Minibinder variants against a Bacteroidales polymer-forming cytoskeletal protein

The target is a polymer-forming cytoskeletal protein from Bacteroidales.

Target sequence: MKIMSKSRETTPYTTSGTHNILASGTQLKGDISSEEDFRIDGAIEGNIQCRGKIIVGQSGCVIGNINCSNIDLFGKVKGNIICSENIVLKASSLLTGEIKTRTIEIEPGANFEGTCSMLNNSATGSLDE

Starting binder, the first parent: GRPLGAFSRLAPPNGGPPLMQIRMFDDTGVRMRLDIYRDANGEVRMEAEAELLVDSPEARRAAREFYRQARRWYRQLKAAQ

This is the structural model for those sequences.
Amino acid sequence: MKIMSKSRETTPYTTSGTHNILASGTQLKGDISSEEDFRIDGAIEGNIQCRGKIIVGQSGCVIGNINCSNIDLFGKVKGNIICSENIVLKASSLLTGEIKTRTIEIEPGANFEGTCSMLNNSATGSLDE
Amino acid sequence: GRPLGAFSRLAPPNGGPPLMQIRMFDDTGVRMRLDIYRDANGEVRMEAEAELLVDSPEARRAAREFYRQARRWYRQLKAAQ
Repeated sequence: MKIMSKSRETTPYTTSGTHNILASGTQLKGDISSEEDFRIDGAIEGNIQCRGKIIVGQSGCVIGNINCSNIDLFGKVKGNIICSENIVLKASSLLTGEIKTRTIEIEPGANFEGTCSMLNNSATGSLDE
Repeated sequence: GRPLGAFSRLAPPNGGPPLMQIRMFDDTGVRMRLDIYRDANGEVRMEAEAELLVDSPEARRAAREFYRQARRWYRQLKAAQ
């Protein structure tokens, strides 16, 4: 795993360290702006702007709009996501709404209802499979 | 594409909730539906359809990719049972 945060110093172990964490059981209503990676294990109702990666943990729940570079979704999101790079929907996750992203990965067992628009149209340069 | 009627007859199977559900419209003009679930006999079943609302090379490619990926998800979920 590559470095996930601009302010994070390199660590000797391979854990992808996220220092902005909304803990399970915490509820926030409002807007969040972060230049660093953000892990959400609690509930957020509002808009999130993050220059880094967002991880919505299995207990995490977001209602509102998310703008980020990358997102891994283990929990639930209802709303719109604009992601400049990649979205990963993990098993048992639930995403409802509109997404715009360069790429999307959907793991078996993930659930998605909505629209998906690609920020860059897929190139047809791949070899015929 | 396949007729819409087969795609729209989804009823919940006996047993638990679906293993995986996708209901997605992409900007190439393809509407995609996927349901992977256990039937009354406990067997993993898949129903998938990609409807081309706009018939273009991009939409046909997206539909082929969706079916390929759906079969992969089906095999992975079936193997995990």

Every structure and every effect on binding described here comes from computational prediction, and none is measured.

1. Q21M+R23E. Computed binding goes down. In the parent, binder Gln21 and Arg23 lie on a strand whose backbone hydrogen-bonds to target Asn111, Phe112 and Gly114, and Arg23 rests against target Glu113. The variant has no reliable bound position. Placing a negative charge beside Glu113 may cause repulsion, though the effects of the two edits cannot be separated. The parent stays.

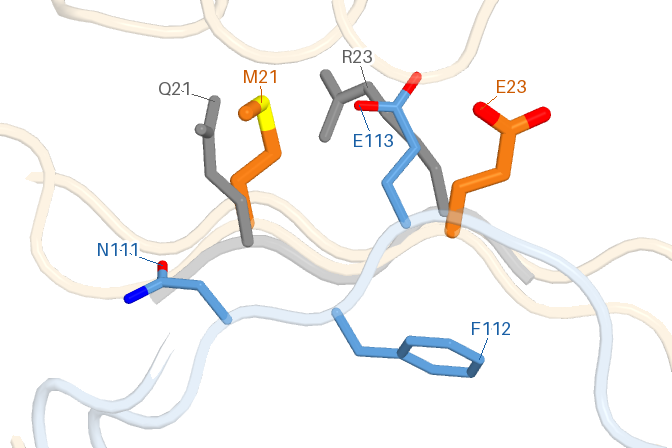
Q21M+R23E laid onto the parent's pose near target Asn111, Phe112 and Glu113, with old side chains gray, new ones orange and target residues blue. Throughout, dashed lines are the polar contacts of just the one model drawn; only those that persist from model to model count as bonds in the text.

2. F25T+R61Q. This variant is a far better predicted binder. Binder Thr25 keeps the strand's backbone hydrogen bonds to target Gly114 and Cys116 but gives up the ring's contact with target Thr115, while binder Ile22 eases away from target Ile106. Position 61, on the binder's helix, has no lasting target contact in either form. The contacts do not explain the gain, although threonine's preference for strands may contribute. The variant becomes the parent.

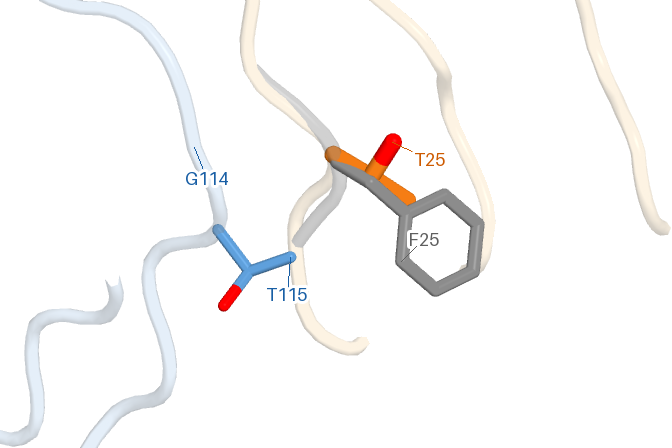
F25T beside target Gly114 and Thr115.

3. L77S. The calculation strongly disfavors this edit. Leu77 on the binder's helix lies against Pro108 in a target loop, and with serine the binder can no longer be placed with confidence. A small polar side chain probably cannot cover the nonpolar proline ring as leucine does. Leu77 is retained.

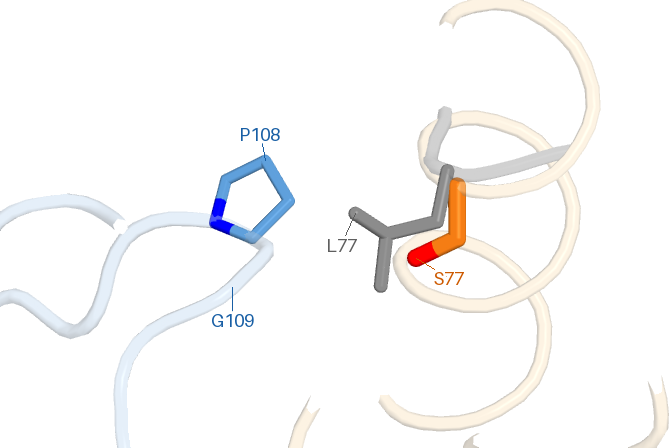
L77S laid onto the parent's pose, with target Pro108 and Gly109.

4. D26M. Computed binding goes up. Asp26, at the end of the binder's strand, only grazes target Cys116, whereas Met26 settles against both Cys116 and target Met118 as the pose shifts. A flexible nonpolar side chain plausibly suits these sulfur-containing neighbors better than a short charged one. The edit is carried forward.

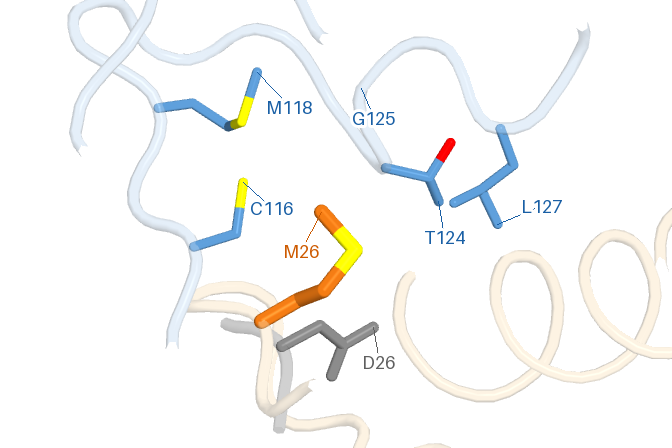
D26M with target Cys116, Met118 and Leu127.

5. M24Y. The edit is predicted to be very harmful. Like Met24, binder Tyr24 contacts target Phe112 and Cys116, and binder Ile22 now meets that phenylalanine too. The contacts alone give no reason for the drop; one possibility is that a rigid ring with a polar tip fits poorly where methionine can bend. The parent keeps Met24.

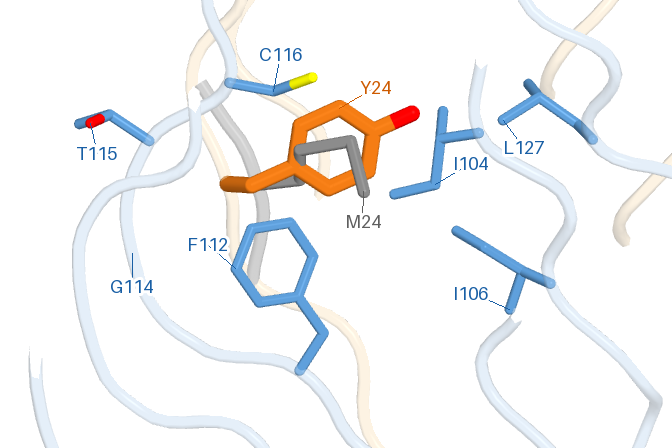
M24Y among target Ile104, Ile106, Phe112 and Cys116.

6. Q21E+T25F. The result is a poorer predicted binder. Both binder positions keep their backbone hydrogen bonds, and Phe25 regains its contact with target Thr115. This agrees with variant 2 in suggesting that threonine suits position 25 better, but the new charge at position 21 could also be responsible. Neither edit is kept.

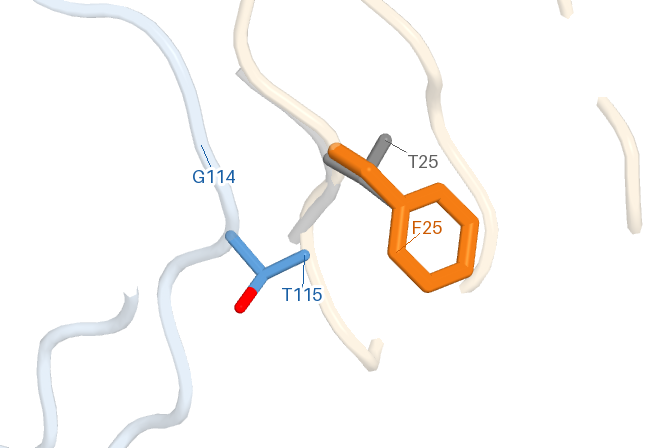
T25F next to target Gly114 and Thr115.

7. S8A. Computed binding is essentially unchanged. Position 8 is in a binder loop, and neither serine nor alanine stays in touch with the target, so the hydroxyl appears dispensable. The parent stands.

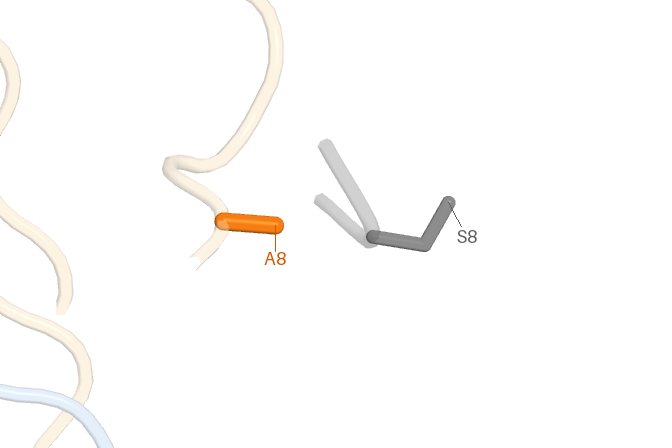
S8A with the parent laid onto the variant's pose and no target residue near enough to draw.

8. F66W. The edit is predicted to be harmless, with no real gain. Phe66 on the binder's helix just brushes target Leu127, and the larger Trp66 finds no consistent partner. Binder Ile22 picks up a contact with target Phe112, to no evident benefit. Phe66 stays.

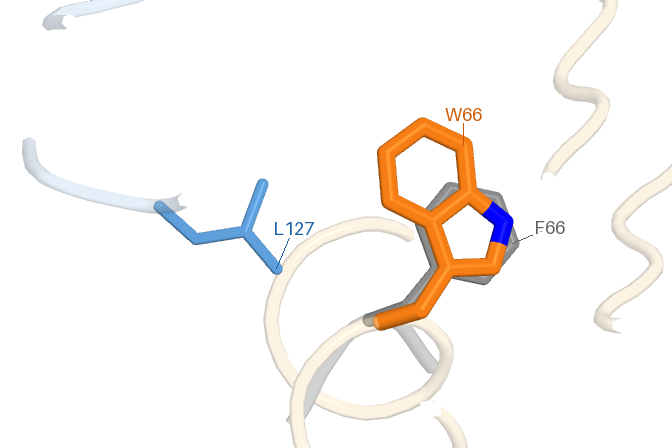
F66W near target Leu127.

9. W73V+Q76H. Computed binding goes down sharply. Trp73 on the binder's helix lies against target Ile106 and Pro108 and hydrogen-bonds to the Ile106 backbone. Valine, shorter and without a side-chain donor, keeps only the proline contact. Binder His76 meets that proline as Gln76 does, and binder Ile22 gains contact with target Phe112. Losing the indole is the likelier cause, though it is not tested alone. The parent is unchanged.

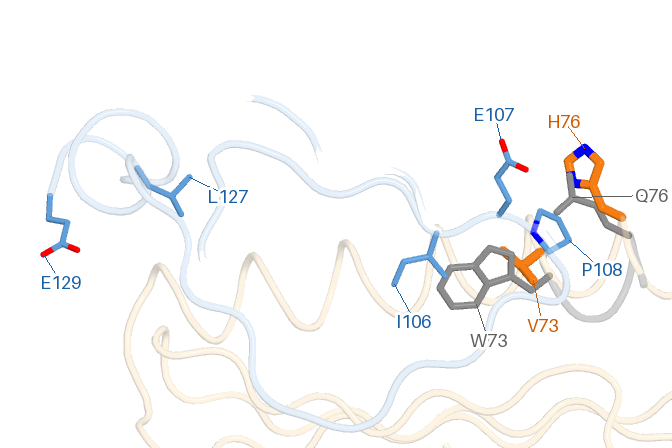
W73V+Q76H by target Ile106, Glu107 and Pro108.

10. Q21W+W73V. Together these edits are predicted to diminish binding. Binder Trp21 keeps the backbone bonds, adds a hydrogen bond to target Asn111 and spreads over target Leu94, Asn111, Phe112 and Glu113. Binder Val73 again loses hold of target Ile106. The pose shifts, with binder Ile22 reaching target Phe112 and binder Leu77 leaving target Gly109. The added contacts at position 21 apparently do not make up for what is lost, and both edits are dropped.

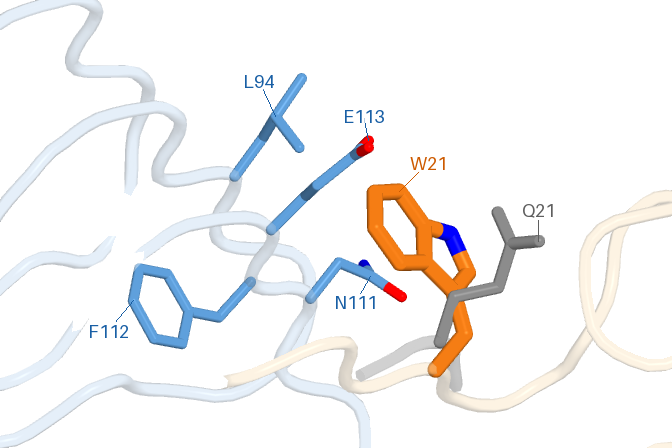
Q21W with target Leu94, Asn111, Phe112 and Glu113.

11. G5S+P17V. The calculation favors this pair. Neither binder position, 5 in a loop or 17 on the strand, holds a target contact before or after, although binder Leu4 gains one with target Ala43. The effect may be indirect: serine restricts a loop more than glycine does, and valine suits a strand better than proline. Both edits pass into the new parent.

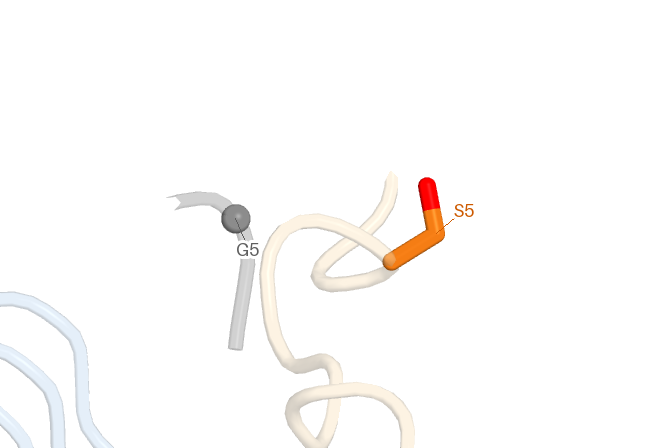
G5S with the parent laid onto the variant's pose and no target residue within drawing range.

12. G16A+Q61R. Predicted binding stays about level. Neither the binder's loop position 16 nor its helix position 61 engages the target in either form. The pose shifts and binder Leu4 leaves target Ala43, Cys61 and Ile63, which suggests that those contacts matter little. Restoring Arg61 at no apparent cost also points to F25T as the main contributor in variant 2, without proving it. The parent is retained.

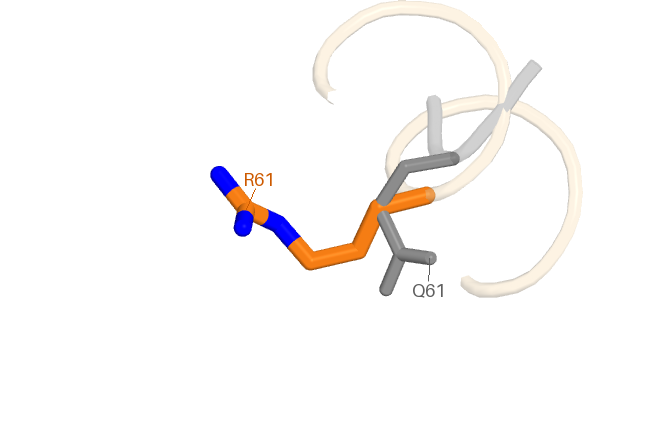
Q61R, with no target residue close enough to show.

13. I22W+M26W. This is a much poorer predicted binder. Binder Ile22 only skims the target, whereas Trp22 presses against target Leu89, Ile106 and Phe112. Binder Trp26 keeps target Cys116 and Met118 and adds Leu127, and binder Met20 reaches target Ala110. However, binder Trp73 loses its hydrogen bond to target Ile106, and binder Leu4 leaves target Ala43 and Ile63. One or both bulky rings may wedge the interface out of its preferred fit. Neither edit is carried forward.

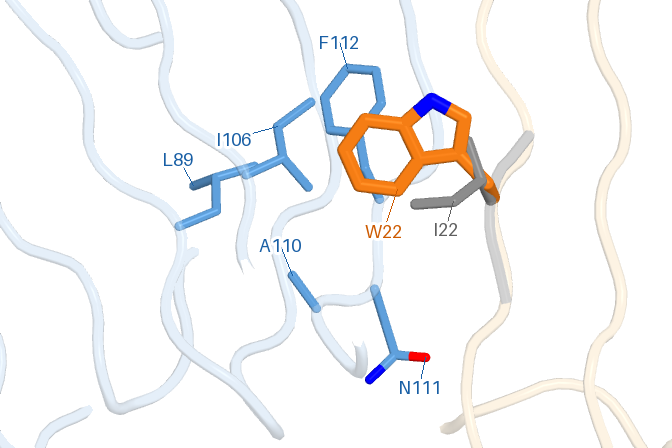
I22W among target Leu89, Ile106, Ala110 and Phe112.

14. T25V+L77S. The pair is heavily disfavored by the calculation. Binder Val25 preserves the backbone bonds to target Gly114 and Cys116, but Ser77 hardly reaches target Pro108, and binder Leu4 slips off target Ala43 and Ile63. Since L77S alone is very harmful in the prediction for variant 3, it probably accounts for much of this loss, leaving the effect of valine uncertain. The parent stays.

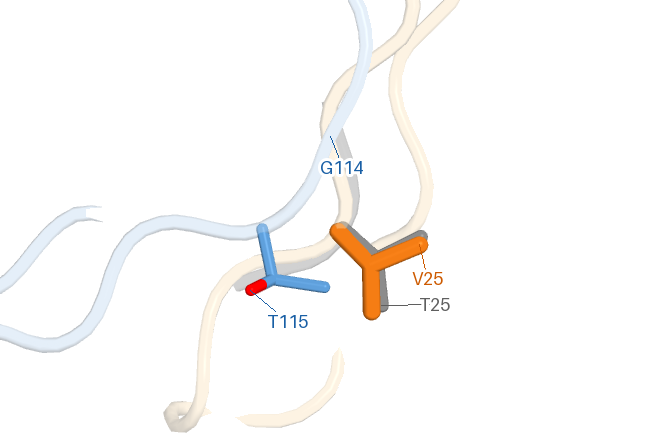
T25V alongside target Gly114 and Thr115.

15. R9E+M24R. These edits are predicted to diminish binding greatly. In the parent, binder loop residue Arg9 lightly touches target Asn111, while Met24 sits against target Phe112 and Cys116. The variant yields no trustworthy bound arrangement. Burying a charge at the largely nonpolar site of position 24 is a likely problem, though the charge reversal at position 9 may add to it. Both edits are left out.

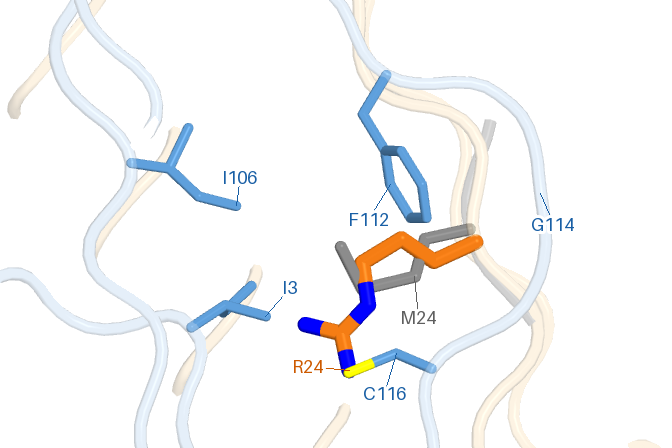
M24R laid onto the parent's pose, with target Ile106, Phe112 and Cys116.

16. R72L. The calculation is indifferent to this edit. Neither arginine nor leucine at this position on the binder's helix keeps a target contact. Binder Leu4 loses touch with target Ile63, again at no apparent cost. The parent keeps Arg72.

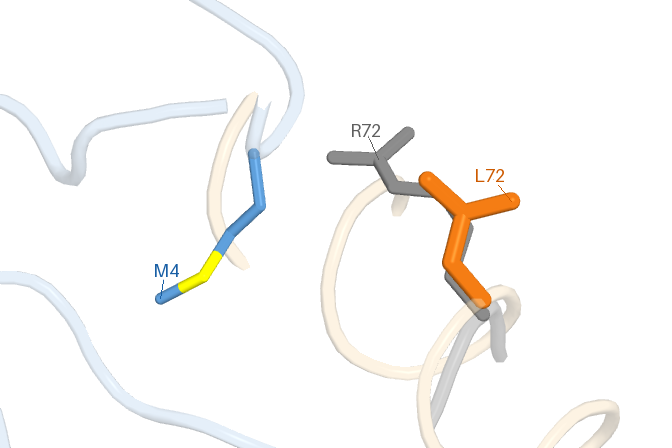
R72L near target Met4.

The best design overall is variant 11, which carries G5S+P17V+F25T+D26M+R61Q. It is a far better predicted binder than the start, and its interface is modelled with confidence.

Final sequence: GRPLSAFSRLAPPNGGVPLMQIRMTMDTGVRMRLDIYRDANGEVRMEAEAELLVDSPEARQAAREFYRQARRWYRQLKAAQ

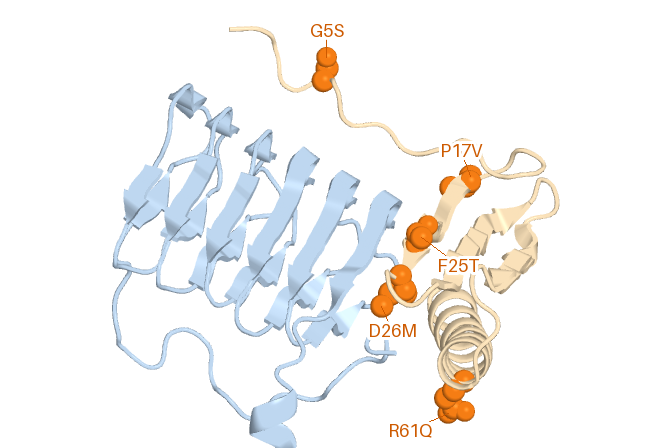
The final complex, with the target pale blue, the binder pale orange and side chains that differ from the start as orange spheres.

The predictions favor a binder strand that pairs with the target's strand, through backbone hydrogen bonds from binder Gln21, Arg23, Thr25 and the adjoining Asp27 to target Phe112, Gly114 and Cys116. Flexible nonpolar side chains suit binder positions 24 and 26, where methionines together cover target Phe112, Cys116 and Met118. Threonine appears preferable to phenylalanine at binder position 25, and Gln21 and Arg23, the latter beside target Glu113, seem worth keeping, though these preferences rest on paired edits.

Around target Ile106 and Pro108, the predictions favor nonpolar cover from the binder's helix: leucine at 77 and, probably, tryptophan at 73, which also donates a hydrogen bond. Binder Met20 and Gln76 share the proline contact. Binder Leu4 and Phe7 reach another patch around target Ile63, but the leucine's contacts appear dispensable and the phenylalanine is untested. Binder Ser5 and Val17 are favored as a pair without directly engaging the target.

The calculation disfavors serine at binder position 77 and tyrosine at 24. It also disfavors the paired variants that put arginine at 24, glutamate at 21 or 23, valine at 73, or tryptophans at both 22 and 26. Larger side chains can touch more of this target and still give a poorer predicted binder.